Biochemist: How does an antibody grip a surface where carboxylates crowd around exposed hydrophobic side chains? That is the problem at this site on small ubiquitin-related modifier (SUMO).

The target is: MSDTEAKPSTEDLGDKKEGEYIKLKVIGQDSSEIHFKVKMTTHLKKLKESYCQRQGVPMNSLRFLFEGQRITDNHTPKELGMEEEDVIEVYQEQTGGHSRI

The starting Fv is: VH: EVQLLESGGGLVQPGGSLRLSCAASGFNFGFKYMSWVRQAPGKGLEWVSSITGLQEDTYYADSVKGRFTISRDNSKNTLYLQMNSLRAEDTAVYYCARLKLLGFGFDYAFDVWGQGTTVTVSS VL: QAVLTQPASLSASPGASASLTCTLRSGFNVGSYIIYWYQQKPGSPPQYLLRYKSDSYKQQGSGVPSRFSGSKDASANAGILLISGLQSEDEADYYCMIWQGYDAVFGGGTKLTVL

Structure prediction before any mutation:
Amino acid sequence: MSDTEAKPSTEDLGDKKEGEYIKLKVIGQDSSEIHFKVKMTTHLKKLKESYCQRQGVPMNSLRFLFEGQRITDNHTPKELGMEEEDVIEVYQEQTGGHSRI
Amino acid sequence: EVQLLESGGGLVQPGGSLRLSCAASGFNFGFKYMSWVRQAPGKGLEWVSSITGLQEDTYYADSVKGRFTISRDNSKNTLYLQMNSLRAEDTAVYYCARLKLLGFGFDYAFDVWGQGTTVTVSS
Amino acid sequence: QAVLTQPASLSASPGASASLTCTLRSGFNVGSYIIYWYQQKPGSPPQYLLRYKSDSYKQQGSGVPSRFSGSKDASANAGILLISGLQSEDEADYYCMIWQGYDAVFGGGTKLTVL
Repeated sequence: MSDTEAKPSTEDLGDKKEGEYIKLKVIGQDSSEIHFKVKMTTHLKKLKESYCQRQGVPMNSLRFLFEGQRITDNHTPKELGMEEEDVIEVYQEQTGGHSRI
Repeated sequence: EVQLLESGGGLVQPGGSLRLSCAASGFNFGFKYMSWVRQAPGKGLEWVSSITGLQEDTYYADSVKGRFTISRDNSKNTLYLQMNSLRAEDTAVYYCARLKLLGFGFDYAFDVWGQGTTVTVSS
Repeated sequence: QAVLTQPASLSASPGASASLTCTLRSGFNVGSYIIYWYQQKPGSPPQYLLRYKSDSYKQQGSGVPSRFSGSKDASANAGILLISGLQSEDEADYYCMIWQGYDAVFGGGTKLTVL
């Protein structure tokens, strides 16, 4: 996937009754892009699991980075200061997330 | 509301020094890549320098290497540009800008800009 | 080293379209670069508009009207910013930009006048 006007698939990973939700873009090296709507206080483990399930790969084969920082299972969008439309990069475990700027 | 506010501009003689500051608010400053971009009077935009988030790796345009130093203090949400050995051609409005990652890999836009601070270097 | 060349000025009528070009120096292939576009009105800082690499790799900045779009002309080795349905508030300077390694490289800018 790319950042086109056509919207990729979107998964809602939060409780719709509470709080702020944001849309996050999870983008792999093959340019595949999956959008997730997550509550600002929800642990990102489910996002990581859902992405891996869609790609048909085990959780331990991928790294998820936000702004060069590895996302742990217990991180929340609020703790990481994530904003609407923020990008999570996905790498194979053997590549470095900060090799760019 | 995401805001960037530059300060520290002024009039300085060639060979002098200035330190610019950029106060950031409304976002998690420590994770965001930041840059200085300048614009000489009546001219176009020129990138000056960038600094990464928590790792604080730095990059400079050739025109300023060895003279300018970009830094940040994440506890104060402030970006800095130390400018030494100033020259007339450094005269410009200096903008503080935030980088936003837009896709996989090196794909950043300057998505938030300050109002700029003016540096005038004249003999 | 890459250089981006933009015409200094361009005029167009309200309601018409403007096609702003950003030509990459020979020896560099525009198809390999993401072209970023910024708008700057007098007395104001620049604002990010959009970036374009291909129809499958493009992105519109937050709040930027859909009448702004990006493309490329491979035969001219150029990025293109298309502004359709021109309005008076579109009168501004427009800058293209690429990343060359970790360095941002801006074009010289085009002043768009809406008559």

Structural biologist: Burying a carboxylate is costly unless a partner replaces its water. All the structures and binding effects we discuss are computed, not measured. Antibody residues carry HC or LC for heavy or light chain, the others are SUMO's, and each chain is numbered sequentially.

Biochemist: HC L101, in CDR-H3, rests against V87 and E89. What does HC L101→F do?

Structural biologist: It comes out far behind the start, our baseline, in the prediction. No reliable pose emerges; perhaps the rigid ring fits poorly against that strand.

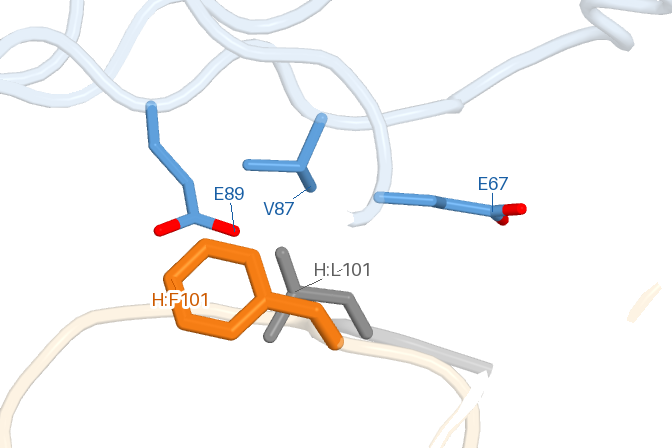
HC L101→F near E67, V87 and E89, with the old side chain gray, the new orange and target residues blue. Throughout, dashed lines are the polar contacts of just the one model drawn; the discussion ignores those that don't recur across predictions.

Biochemist: Next door, HC L102 only grazes I27 and V87. And HC L102→A?

Structural biologist: About level, so the baseline stays. Alanine still brushes V87, and the leucine probably contributes little.

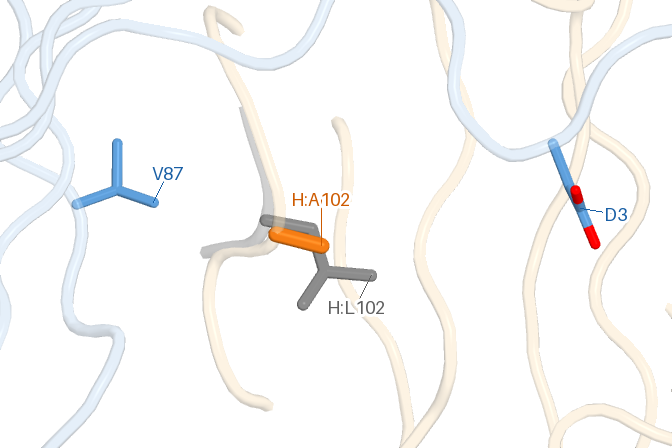
HC L102→A with target D3 and V87.

Biochemist: HC Y33 in CDR-H1 skims E67, while HC K100 in CDR-H3 salt-bridges D86. What about HC Y33→S/K100→R?

Structural biologist: That candidate comes out ahead and becomes the baseline. Serine contacts I101, while arginine keeps the bridge and hydrogen-bonds to the E84 backbone. Either substitution could be responsible.

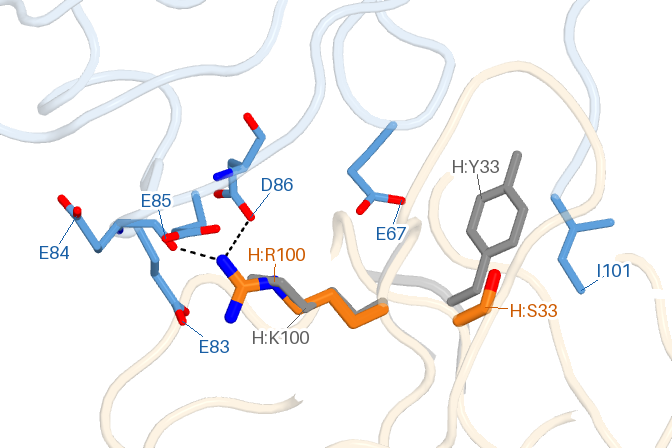
HC Y33→S/K100→R with target E67, E84, D86 and I101.

Biochemist: HC T52 in CDR-H2 and HC Y108 in CDR-H3 both lean on I101, the tyrosine also hydrogen-bonding to its backbone. How does HC T52→Y/Y108→W fare?

Structural biologist: It falls behind. HC Y52 finds no steady partner, and HC W108 lies against E67 instead. Losing the hold on I101 may explain it, though I can't divide the blame.

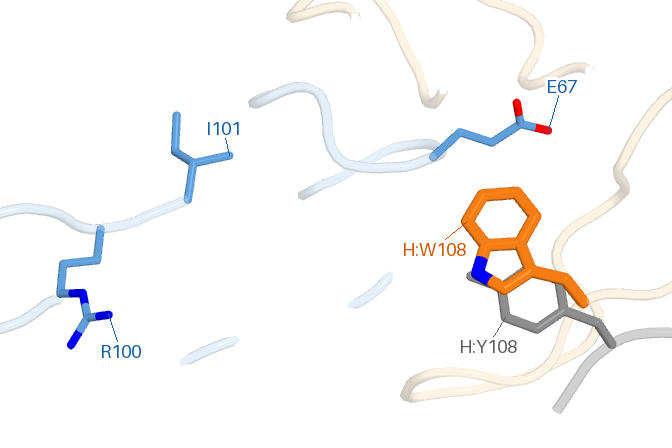
HC Y108→W with target E67, R100 and I101.

Biochemist: HC F104 in CDR-H3 covers I27, G28, Q29, E89 and Y91; LC Y57 in CDR-L2 has no lasting contact. What of HC F104→T/LC Y57→N?

Structural biologist: The prediction puts it far behind. Threonine reaches only I27, and LC N57 remains unengaged. I suspect the lost phenyl ring, which spans neighboring strands, but the pair doesn't isolate it.

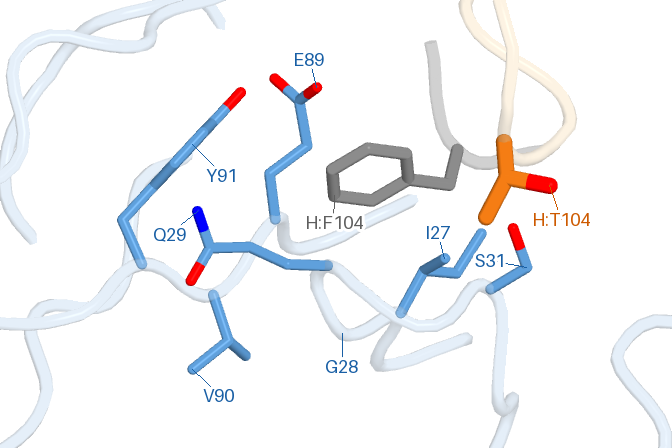
HC F104→T with target I27, G28, Q29, E89 and Y91.

Biochemist: HC F106, further along CDR-H3, lightly touches SUMO's R100 and I101. And HC F106→L?

Structural biologist: Essentially a tie, and phenylalanine stays. Leucine makes no persistent contact, suggesting those touches matter little in this baseline.

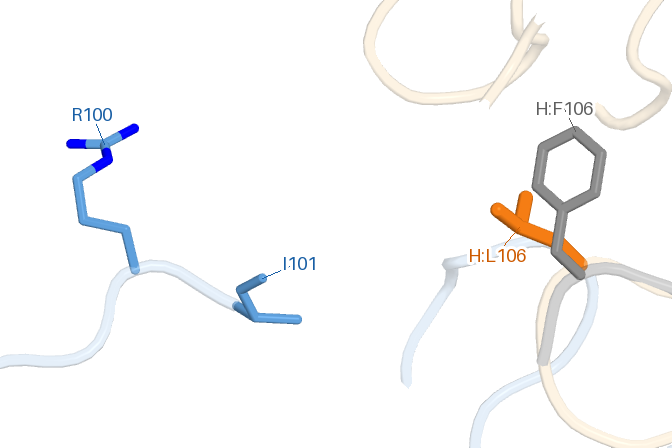
HC F106→L with target R100 and I101.

Biochemist: HC R100 holds D86 and the E84 backbone, and HC Y108 holds I101. What happens with HC R100→K/Y108→P?

Structural biologist: It lands far behind. Lysine keeps both interactions, whereas proline loses I101 and may distort the loop. That makes proline the likelier cause, without proving it.

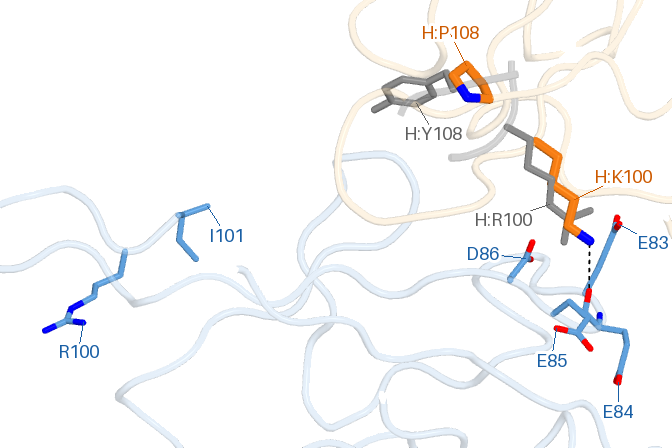
HC R100→K/Y108→P with target E84, D86 and I101.

Biochemist: HC K32 in CDR-H1 pairs with E67 and D86, and the backbone of HC G105 in CDR-H3 hydrogen-bonds to E89. What about HC K32→W/G105→Y?

Structural biologist: Far behind, with no dependable pose. Removing a charge beside two carboxylates and crowding a close backbone approach could both hurt.

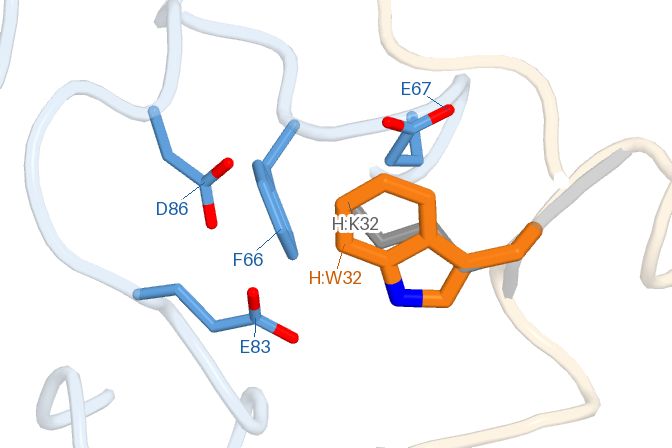
HC K32→W laid onto the earlier design's pose, near target F66, E67, E83 and D86.

Biochemist: And HC G105→W alone, at that backbone contact with E89?

Structural biologist: This also comes out far behind, and the complex is uncertain. The loop may need glycine's small size or unusual backbone angles to reach E89.

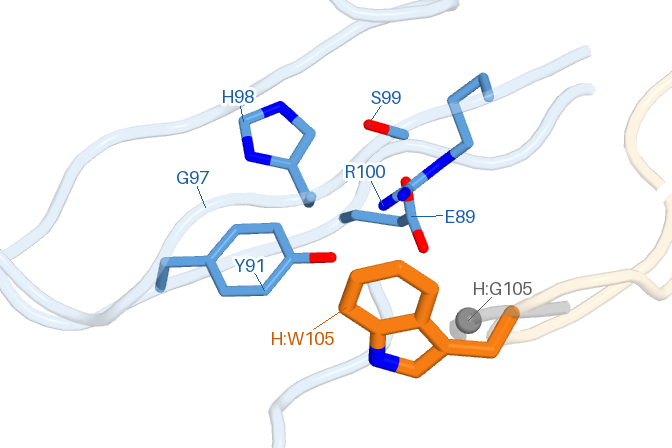
HC G105→W with target E89, Y91 and H98.

Biochemist: HC G103 skims I27, V87 and E89, beside the broad patch under HC F104. How does HC G103→K/F104→I do?

Structural biologist: It trails far behind. Without a trustworthy pose, I can only suggest lost loop flexibility, a branched side chain replacing a flat ring, or both.

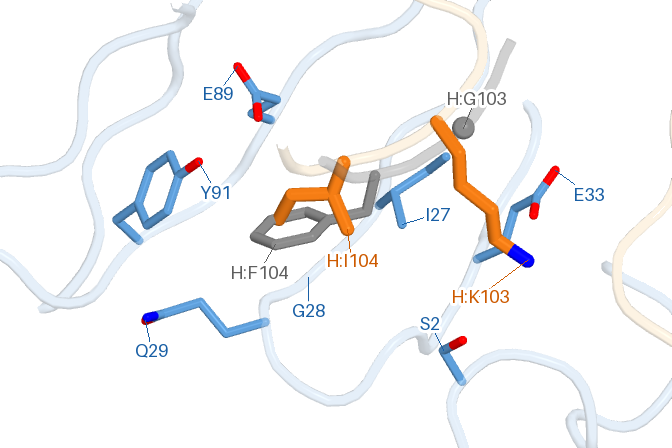
HC G103→K/F104→I with target I27, Q29, E89 and Y91.

Biochemist: What about HC R100→Y, where arginine engages D86 and the E84 backbone?

Structural biologist: The candidate drops far behind and has no convincing placement. Tyrosine cannot form a salt bridge, so this acidic loop probably needs the positive charge that lysine and arginine share.

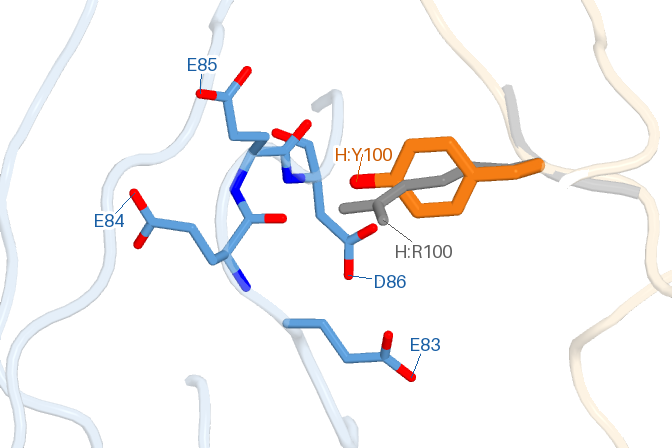
HC R100→Y laid onto the earlier design's pose, near target E83, E84, E85 and D86.

Biochemist: HC F31 in CDR-H1 sits against Q69 and L80. And HC F31→M?

Structural biologist: Ahead in the prediction, so it joins the baseline. Methionine keeps Q69 and trades L80 for F66. Its flexible, nonpolar chain may follow this surface better than a ring does.

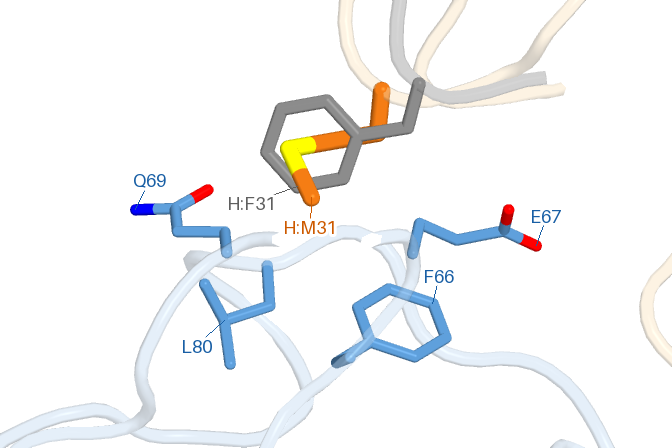
HC F31→M with target F66, Q69 and L80.

Biochemist: Back to HC L101, against V87 and E89. What does HC L101→K give?

Structural biologist: No real change, and leucine stays. Lysine lies along E89 and forms a salt bridge with it, but the cost of shedding water may cancel the gain.

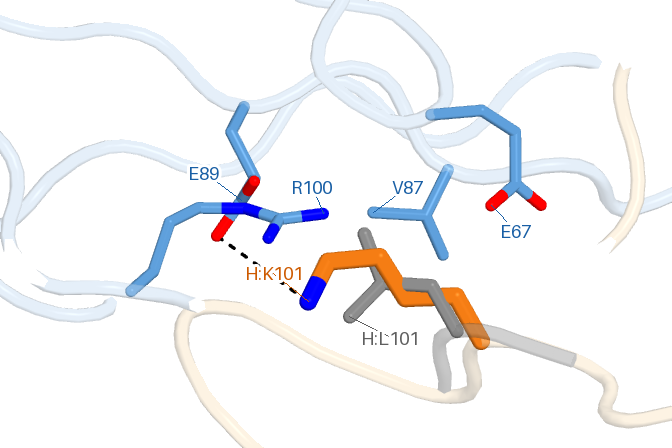
HC L101→K with target E67, V87, E89 and R100.

Biochemist: HC K32 bridges E67 and D86. How about HC K32→R?

Structural biologist: It comes out ahead and is carried forward. Arginine keeps both bridges, adds one to E83 and hydrogen-bonds to the G81 backbone. Its broad guanidinium group can serve several acceptors at once, which likely explains the advantage.

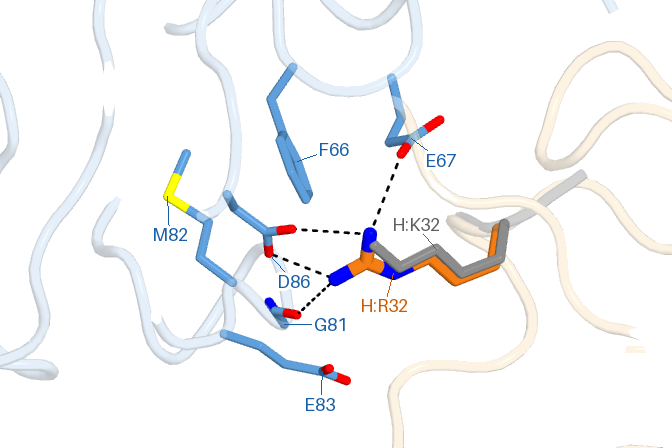
HC K32→R with target E67, G81, E83 and D86.

Biochemist: On this new baseline, what does HC L101→K do at the leucine's contact with V87 and E89?

Structural biologist: It finishes level again and isn't kept. Lysine touches both and bridges E89, while HC R100 gains a bridge to E83. However, HC T52, HC Y59 and HC F106 all lose I101, so the changes may offset each other.

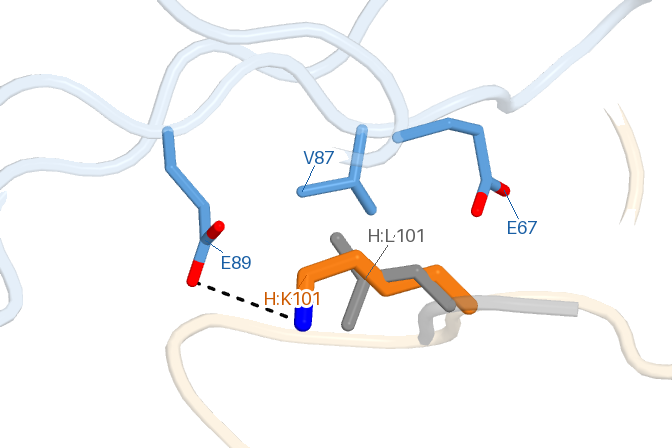
HC L101→K with target E67, V87 and E89.

Biochemist: HC L54 in CDR-H2 rests on Q69. And HC L54→K?

Structural biologist: Neither ahead nor behind, so leucine remains. Lysine only grazes Q69, while HC Y108 regains a hydrogen bond to the I101 backbone that this baseline lacks, possibly compensating.

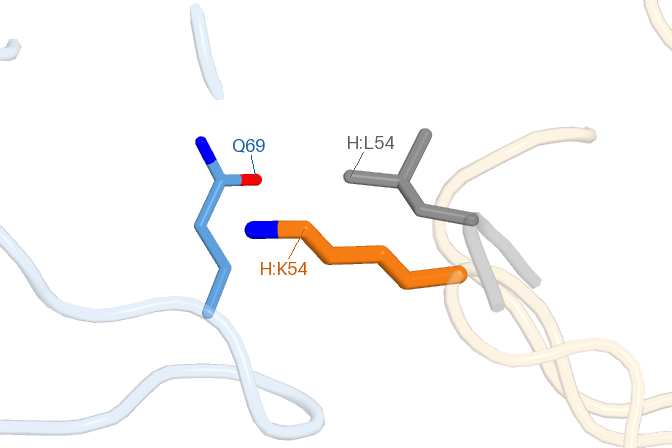
HC L54→K with target Q69.

Biochemist: In the baseline, HC Y108 still lies against I101. What about HC Y108→N?

Structural biologist: That comes out far behind, with no credible pose. Small, polar asparagine presumably cannot replace the ring's packing against isoleucine.

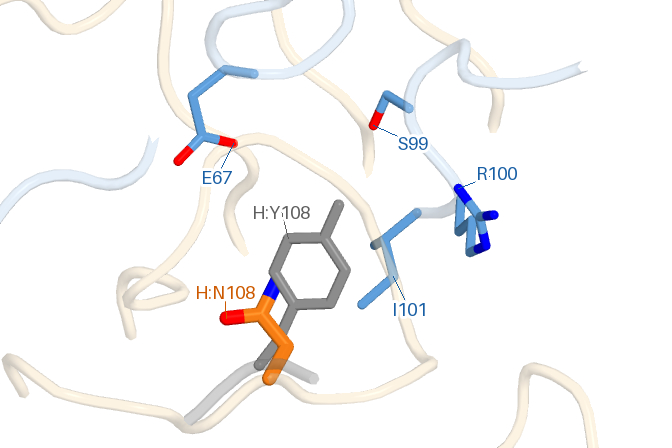
HC Y108→N laid onto the earlier design's pose, near target E67, R100 and I101.

Biochemist: Which design is best overall?

Structural biologist: The one carrying HC F31→M/K32→R/Y33→S/K100→R, with LC unchanged. It comes out far ahead of the start in the prediction, with a confidently modelled interface.

Its sequence is: VH: EVQLLESGGGLVQPGGSLRLSCAASGFNFGMRSMSWVRQAPGKGLEWVSSITGLQEDTYYADSVKGRFTISRDNSKNTLYLQMNSLRAEDTAVYYCARLRLLGFGFDYAFDVWGQGTTVTVSS VL: QAVLTQPASLSASPGASASLTCTLRSGFNVGSYIIYWYQQKPGSPPQYLLRYKSDSYKQQGSGVPSRFSGSKDASANAGILLISGLQSEDEADYYCMIWQGYDAVFGGGTKLTVL

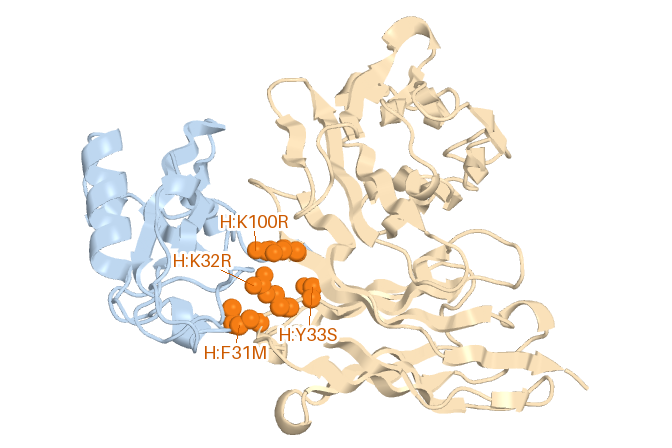
The final complex, with SUMO pale blue, the antibody pale orange and side chains that differ from the start as orange spheres.

Biochemist: So what does this target want from a binder?

Structural biologist: The predictions favor positive charges facing E67, E83 and D86, supplied by HC R32, HC R98 and HC R100. Arginine beats lysine at HC position 32, while its gain at HC position 100 appears only together with HC S33. Extra lysines at HC positions 54 and 101 bring no net benefit.

Around those charges, they favor well-fitted packing: flexible HC M31 against F66 and Q69, the HC F104 ring across the I27 and Y91 patch, and HC Y108 on I101, which LC W99 also contacts. Keep HC G105 for its backbone bond to E89. The case for HC F104 rests on its contacts and on paired substitutions.

They disfavor aromatic replacements at HC positions 100, 101 and 105, and giving up the tyrosine at HC position 108. The lightly engaged HC L102, by contrast, can be trimmed with little predicted effect on binding.